A binding site made mostly of loops poses a mixed chemical problem: backbone groups need hydrogen-bond partners, while oily and charged side chains lie close beside them. Here a nanobody faced such a site on a macro domain-containing protein from an unclassified Caudoviricetes phage.

Target sequence: MILKHERLSYKRGLVGNEIFMFTANSTIRANGNLVMGAGCAKSVRDFYQGIDKQFGDKIVNLQEFNTTFVKWKEQWIGAFQTKLHWQKESPLYLVRDGVEKLTRIANERPQWIFHLPCPAVNHGGQSVDDVLPLLEQLPNNVIVYSDK

Starting nanobody: QVQLQESGGGLVQAGGSLRLSCAASGGTSGLQQMAWFRQAPGKAREFAAGILIGYGSTDYEDSVKGRFTISRDNAKNTMYLQMNSLKPEDTAVYYCAAPAPNVIILGGVAKFFAYWGKGTQVTVSS

Computed backbone of the complex, before any changes:
């Protein structure tokens, strides 16, 4: 993986082979929408109107979540699961499982660039020292963003 | 795939008690929630009670609050519903349900639950 010491901005223009990702819980509202009420998830929801419904619809039909993608208009947006309940801390096994799935996806798509905020460290309550080793296995077409 | 099996239903007089069980088996790794739904004759299936696995948080439909208690034995992967002060209007088929692994559903909306048991009949006579 490539580490950039800056915050991921969802307002940036993208080349057509780039994918924005956000860190996500797996809590579904009564209306079927994914909870996307804070942090980078809220930024994605605000910028990509209706995407919380698209993710909610997809997630309830998956055998397992971990990492998944939806197409919003002509742009792919990815969710990297770091939480179960939106109010609780991020367990490290979710980061490990998400990295395993993203590694496979990124290796199958070497021409694509994945932009991932560093999972689980700020709102998730995990230390950078525990998370970074899990991320090092990611291929170099995955760019991880950390402002610390 | 998660498999769910209910037991403990039966016939009981009004004011009586029953305890339902739901055993979960198969791909239960990652299950975060289980719930009881019920369906009275001629009515839609409705949420009765739910529990978050691990967190232990519980939720109840208003009509059963204070009479029904949901609990779980994590070692046995078994959920229970203790039903006290039963009324004839509690007569229904009771279903155990769960969402997909690692998913939590707010608000007890049946169509978002991926896995269902066959149901167990509870009949409360006046």
């Amino acid at each position: 993986m490539i580490l950039k010491h800056e915050r991921l901005s969802y307002k940036r223009g993208l080349v057509g082979n780039e994918i924005f990702m956000f860190t996500a819980n797996s809590t579904i509202r009564a209306n079927g929408n994914l909870v996307m009420g804070a942090g980078c998830a809220k930024s994605v929801r605000d910028f990509y109107q209706g995407i919380d419904k698209q993710f909610g619809d997809k997630i309830v039909n998956l055998q397992e979540f971990n990492t998944t993608f939806v197409k919003w208009k002509e742009q792919w947006i990815g969710a990297f699961q770091t939480k179960l309940h939106w109010q609780k801390e991020s367990p490290l096994y979710l980061v490990r499982d998400g990295v395993e799935k993203l590694t496979r996806i990124a290796n199958e798509r070497p021409q694509w660039i994945f932009h991932l905020p560093c999972p689980a460290v700020n709102h998730g309550g995990q230390s950078v020292d525990d998370v970074l080793p899990l991320l090092e296995q990611l291929p170099n077409n995955v760019i991880v963003y950390s402002d610390k | 795939q998660v498999q769910l099996q209910e037991s403990g239903g039966g016939l009981v007089q009004a004011g009586g008690s029953l305890r339902l069980s739901c055993a979960a088996s198969g791909g239960t790794s990652g299950l975060q929630q289980m719930a009881w739904f019920r369906q009275a004759p001629g009515k839609a299936r409705e949420f009765a009670a739910g529990i978050l696995i691990g967190y232990g948080s519980t939720d109840y439909e208003d009509s059963v609050k204070g009479r029904f208690t949901i609990s779980r034995d994590n070692a046995k992967n078994t959920m229970y519903l203790q039903m006290n002060s039963l009324k004839p209007e509690d007569t229904a088929v009771y279903y155990c349900a769960a969402p997909a692994p690692n998913v939590i559903i707010l608000g007890g909306v049946a169509k978002f639950f991926a896995y269902w048991g066959k149901g167990t009949q509870v009949t409360v006579s006046s």

All structures and shifts in binding came from computation, and none was checked by experiment. Numbering runs sequentially along each chain rather than following an antibody scheme.

At the start, the binder's CDR3 loop paired its backbone with target Ser26 and Ile28, while CDR1 touched target Leu84 and CDR2 reached His85 and Lys88. Edited residues always belong to the binder.

## Round 1: positions 55 and 109

The edits were Tyr55 to Phe and Val109 to Ile. Tyr55 had rested against target His85 and Lys88, and Val109 against Ala30. With these edits, the binder's predicted hold loosened greatly. No reliable complex emerged, so the loss could not be traced to either the missing hydroxyl or the added carbon.

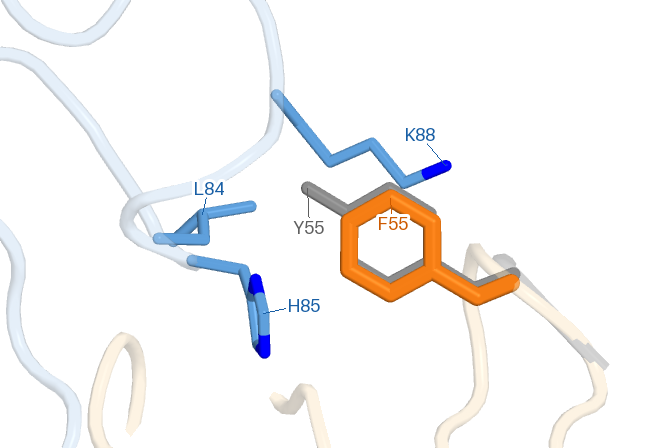
Tyr55 to Phe near target Leu84, His85 and Lys88, with the old side chain gray, the new one orange and target residues blue. Throughout, dashed lines are the polar contacts of just the one model drawn; the text counts only contacts that most of the models share.

## Round 2: positions 104 and 106

Ile104 to Gly came with Leu106 to Tyr. Ile104 had touched target Thr27, Leu84 and His85, and Leu106 had touched Thr27, Ile28 and Arg29; both took part in the backbone pairing. The variant was predicted to be strongly affinity-lowering. Its placement was uncertain, but glycine's flexibility and tyrosine's bulk might each have disturbed the paired segment.

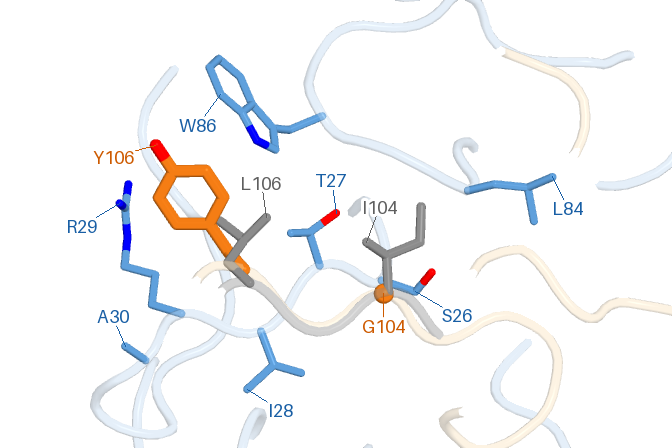
Ile104 to Gly and Leu106 to Tyr, with target Ser26 through Ala30, Leu84 and Trp86.

## Round 3: positions 104 and 112

Ile104 to Gln was combined with Phe112 to Lys. Ile104 had bridged two target loops, and Phe112 had lain against target Asn31, Gly32 and Val60. Predicted binding dropped sharply, and the binder found no dependable position. Replacing two hydrophobic groups with polar ones probably made burial costly.

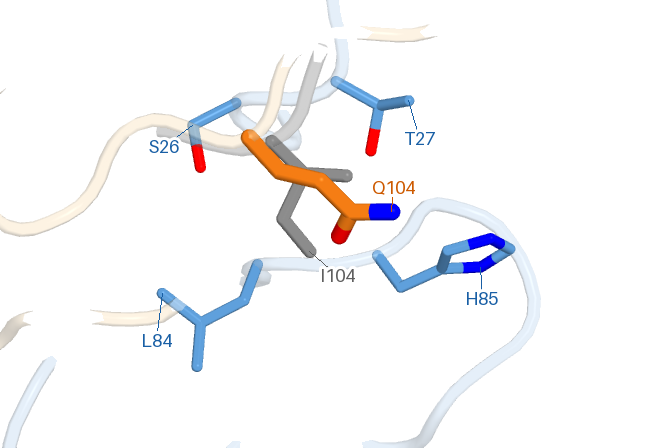
Ile104 to Gln, overlaid on the earlier design's pose, with target Ser26, Thr27, Leu84 and His85.

## Round 4: positions 55 and 109

Tyr55 to Phe returned, now with Val109 to Phe, at the contacts with target His85, Lys88 and Ala30. In this variant, the modelled hold was far weaker, again without a trustworthy structure. Both rounds shared Phe55 and enlarged position 109, so either could have been responsible. The starting nanobody remained the best design so far.

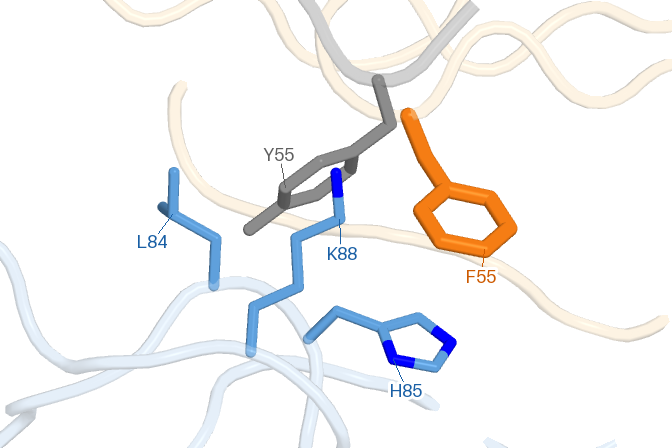
Tyr55 to Phe beside target Leu84, His85 and Lys88.

## Round 5: positions 30 and 102

The edits were Gly30 to Ser and Asn102 to Trp. Gly30 had no lasting target contact; Asn102 touched target Leu84 and hydrogen-bonded through its backbone to Ser26. The pair appeared to leave predicted affinity higher, and both edits were kept.

Trp102 preserved those contacts, Ser30 made none, and binder Pro101 and Tyr115 newly reached target Gln63. The large indole may have settled CDR3 against the target, though its effect was not isolated.

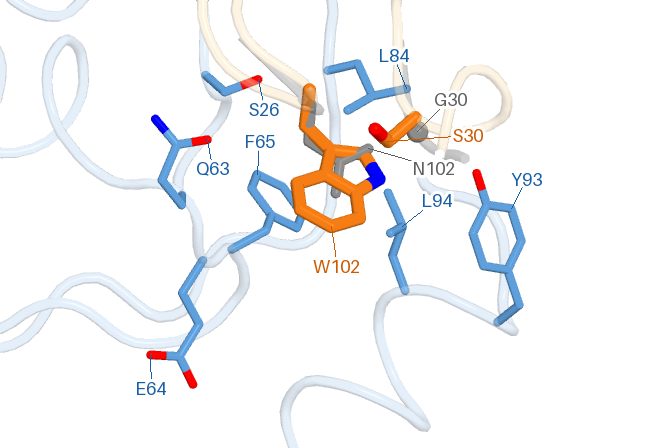
Asn102 to Trp and Gly30 to Ser, with target residues including Ser26, Gln63, Phe65 and Leu84.

## Round 6: positions 28 and 100

Thr28 to Ile accompanied Ala100 to Asn. Thr28 had no persistent partner, and Ala100 only grazed target Val60 and Leu62. With both adopted, the target was expected to be held more tightly, and this became the best design so far.

Asn100 hydrogen-bonded to the backbone of target Val60, while binder Ile28 stayed out of contact and the Gln63 contacts disappeared. An amide suits exposed backbone, making Asn100 the likelier contributor.

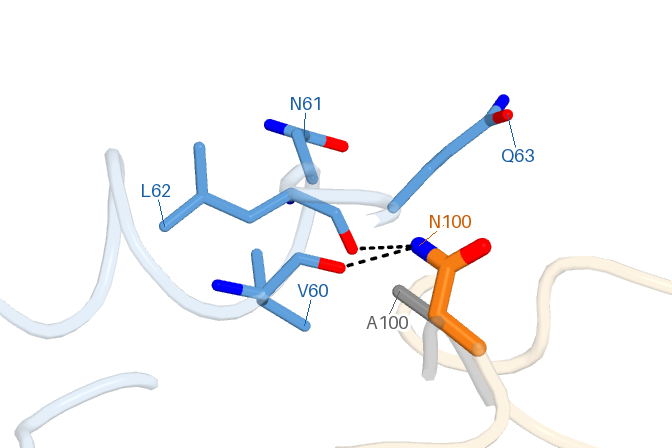
Ala100 to Asn beside target Val60, Asn61, Leu62 and Gln63.

## Round 7: positions 55 and 107

This round tried Tyr55 to Lys and Gly107 to His. Tyr55 had met target His85 and Lys88, and Gly107 had brushed Ala30. With these edits, the computed hold loosened markedly. His107 leaned on Ala30, but Lys55 lost His85 and put a positive charge near Lys88. Repulsion plausibly added to the cost of losing tyrosine, although His107 may have shared the blame.

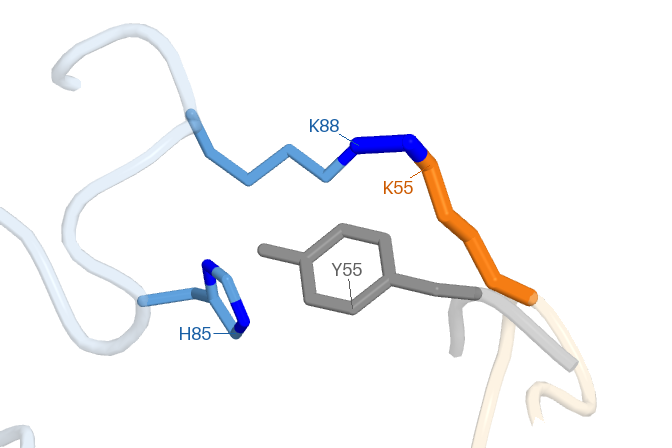
Tyr55 to Lys beside target His85 and Lys88.

## Round 8: positions 52 and 106

Leu52 to Met was paired with Leu106 to Phe. Leu52 had skimmed target His85, and Leu106 now sat against Thr27 and Ile28. The variant was modelled as strongly affinity-lowering. Met52 remained marginal. Phe106 kept its backbone bonds to target Ile28 and Ala30 but lost leucine's packing, and binder Trp102 lost contact with target Phe65. A rigid ring may have fitted poorly at 106.

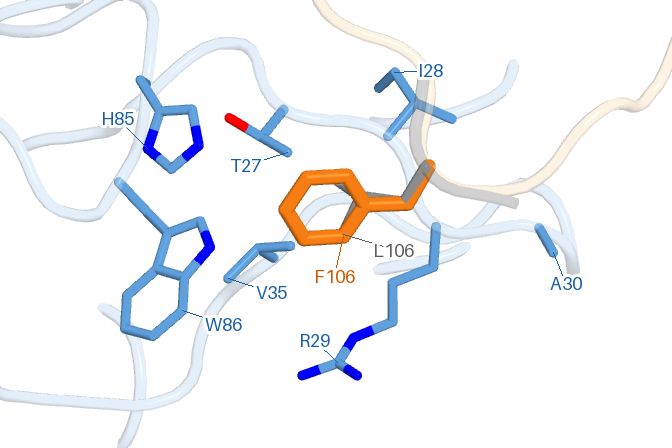
Leu106 to Phe among target residues including Thr27, Ile28, Ala30 and Trp86.

## Round 9: position 104

Ile104 to Tyr was tested alone, at the residue touching target Thr27, Leu84 and His85. Given this edit, predicted binding dropped. Tyr104 retained the backbone bonds and the Thr27 and His85 contacts but lost Leu84. Together with the glycine and glutamine variants, this suggested a space suited to a compact, branched hydrophobe.

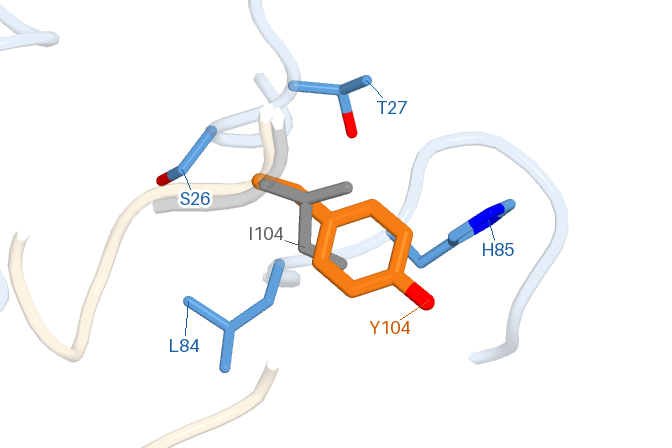
Ile104 to Tyr with target Ser26, Thr27, Leu84 and His85.

## Round 10: position 100

Asn100 to Gly removed the side chain at the residue bonded to the target's Val60 backbone. In this variant, the predicted hold was weaker. Gly100 had no stable partner, and renewed contact between binder Pro101 and target Gln63 did not compensate. This single edit supported a real role for Asn100 in the model, probably through its hydrogen bond.

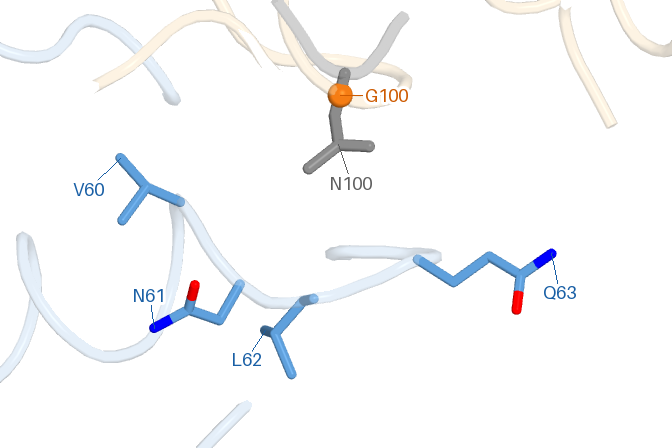
Asn100 to Gly beside target Val60, Asn61, Leu62 and Gln63.

## Round 11: position 103

Val103 to Arg changed a residue resting on target Val60. The edit appeared to leave computed affinity much lower. Arg103 touched target Ile59 and Leu62 and bonded to their backbones, binder Tyr115 regained Gln63, and Trp102 traded target Phe65 for Tyr93. The added bonds did not explain the loss; burying a long, charged side chain may have cost more than they returned.

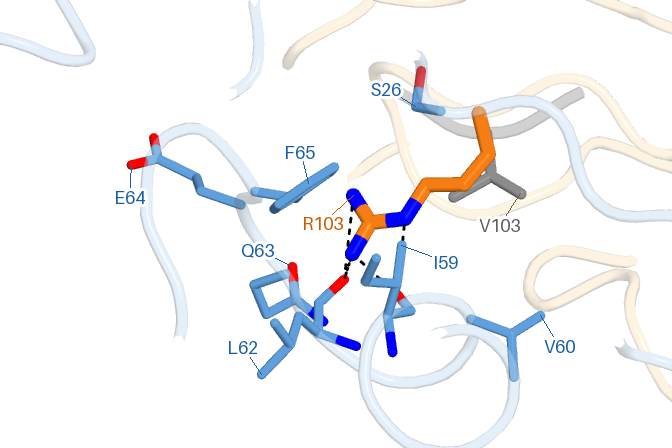
Val103 to Arg among target residues including Ile59, Val60, Leu62 and Phe65.

## Round 12: positions 100 and 106

Asn100 to Arg came with Leu106 to Glu. Asn100 had bonded to target Val60, and Leu106 had lain against Thr27 and Ile28. Were both adopted, the target was expected to be held about equally tightly, so neither was kept.

Arg100 bonded to the backbone of target Asn61 and touched Leu62. Glu106 gave up the Ile28 packing and the Ala30 backbone bond but hydrogen-bonded to Trp86. Each edit may have been tolerated, or one may have offset the other.

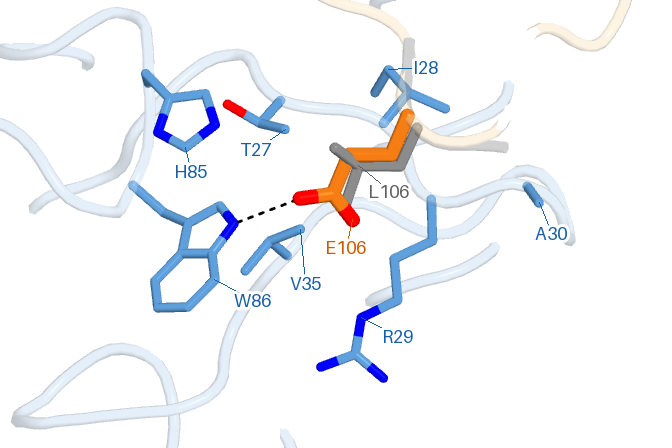
Leu106 to Glu among target residues including Thr27, Ile28 and Trp86.

## Round 13: positions 100 and 106

Asn100 to Ile and Leu106 to Ile altered the same contacts with target Val60, Thr27 and Ile28. With these edits, the modelled hold loosened. Ile100 touched Val60 and Leu62 without a hydrogen bond, while Ile106 lost the Ile28 packing and the Ala30 bond. Either could have mattered, though the result fitted a preference for a hydrogen-bond donor at 100.

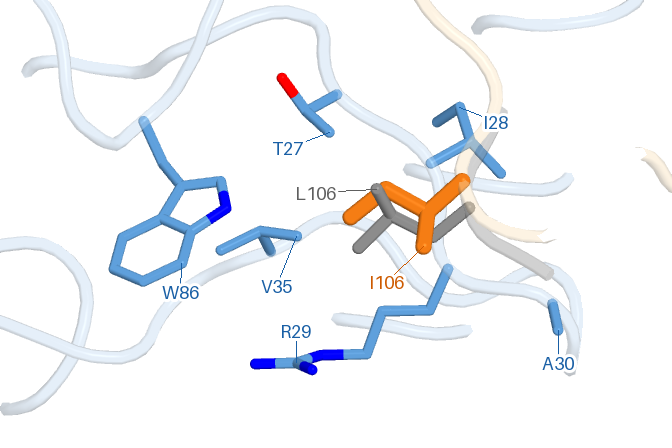
Leu106 to Ile among target residues including Thr27, Ile28 and Ala30.

## Round 14: position 57

Ser57 to Asp changed a CDR2 residue with no regular target contact. The variant was predicted to be affinity-enhancing and became the best design so far. Asp57 formed a salt bridge with target Lys88, and binder Tyr115 again hydrogen-bonded to Gln63. The carboxylate probably helped by answering a positive charge without sacrificing an existing contact.

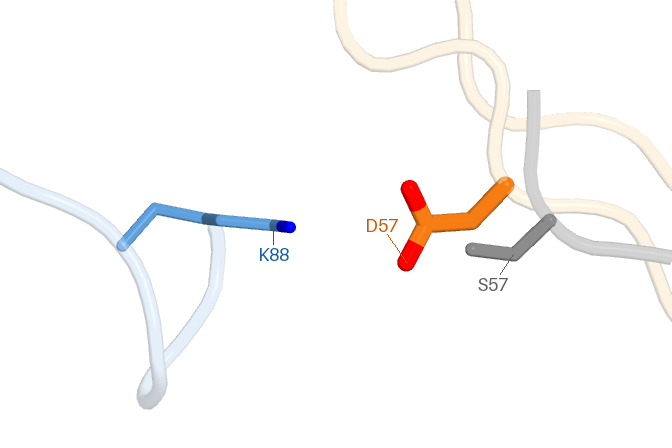
Ser57 to Asp beside target Lys88.

## Round 15: position 105

Ile105 to Gln changed a residue lying against target Ile28. Predicted binding dropped steeply. Gln105 still touched Ile28 and bonded to the backbone of Arg29, while binder Leu106 regained its bond to Ala30 and Phe112 reached Asn31. These gains left the result unexplained, although an amide may have been a poor substitute beside a hydrophobic partner.

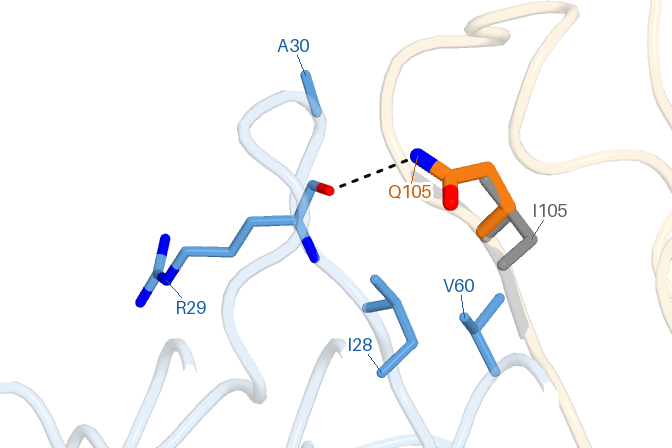
Ile105 to Gln with target Ile28, Arg29, Ala30 and Val60.

## Round 16: position 106

Leu106 to Tyr was tried alone, at the contact with target Thr27 and Ile28. In this variant, the computed hold was far weaker. Tyr106 touched Thr27, Arg29 and Trp86 and hydrogen-bonded to Trp86, but kept only its backbone bond with Ile28. The glutamate variant had also lost Ile28 packing without a net penalty, so aromatic bulk seemed the likelier problem.

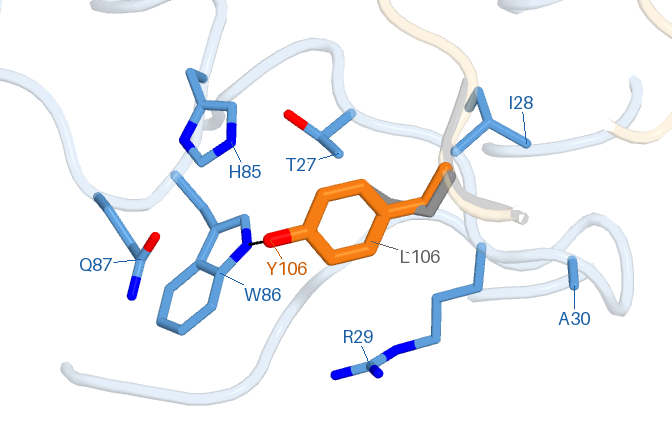
Leu106 to Tyr among target residues including Thr27, Ile28, Arg29 and Trp86.

## What this target wants from a binder

The best design overall came from round 14 and carried Thr28 to Ile, Gly30 to Ser, Ser57 to Asp, Ala100 to Asn and Asn102 to Trp. It was predicted to bind far better than the starting nanobody, with a confidently modelled interface.

Final nanobody: QVQLQESGGGLVQAGGSLRLSCAASGGISSLQQMAWFRQAPGKAREFAAGILIGYGDTDYEDSVKGRFTISRDNAKNTMYLQMNSLKPEDTAVYYCAAPNPWVIILGGVAKFFAYWGKGTQVTVSS

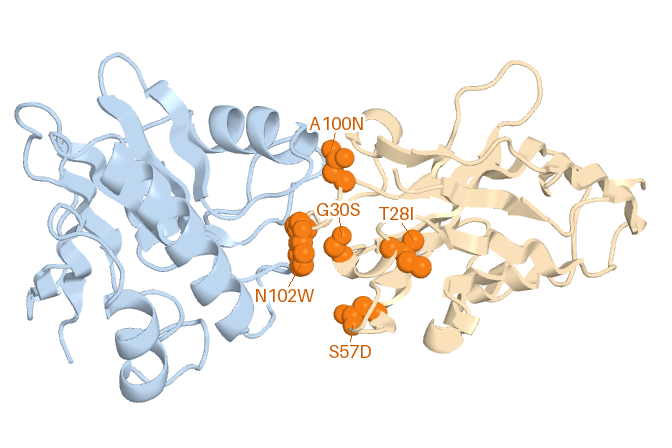
The whole final complex, with the target pale blue, the binder pale orange and the side chains that differ from the start as orange spheres.

The predictions favored a CDR3 whose backbone paired with target Ser26 and Ile28, supported by aliphatic side chains: Val103 against target Ile59, Ile104 among Thr27, Leu84 and His85, and Ile105 and Leu106 against Ile28. Around this core, they favored a hydrogen-bond donor at 100 for the target's Val60 and Leu62 backbone, and an acid at 57 for Lys88. Binder Trp102, Tyr55, Val109 and Phe112 also carried the interface, though they were edited only in pairs, and the value of Ile28 and Ser30 in CDR1 remained unknown.

The predictions disfavored aromatic rings at 104 and 106, arginine at 103, glutamine at 105 and, less certainly, a positive charge facing target Lys88. Extra hydrogen bonds tended to accompany predicted gains when they came from previously idle positions, and losses when they displaced a hydrophobic residue in the core.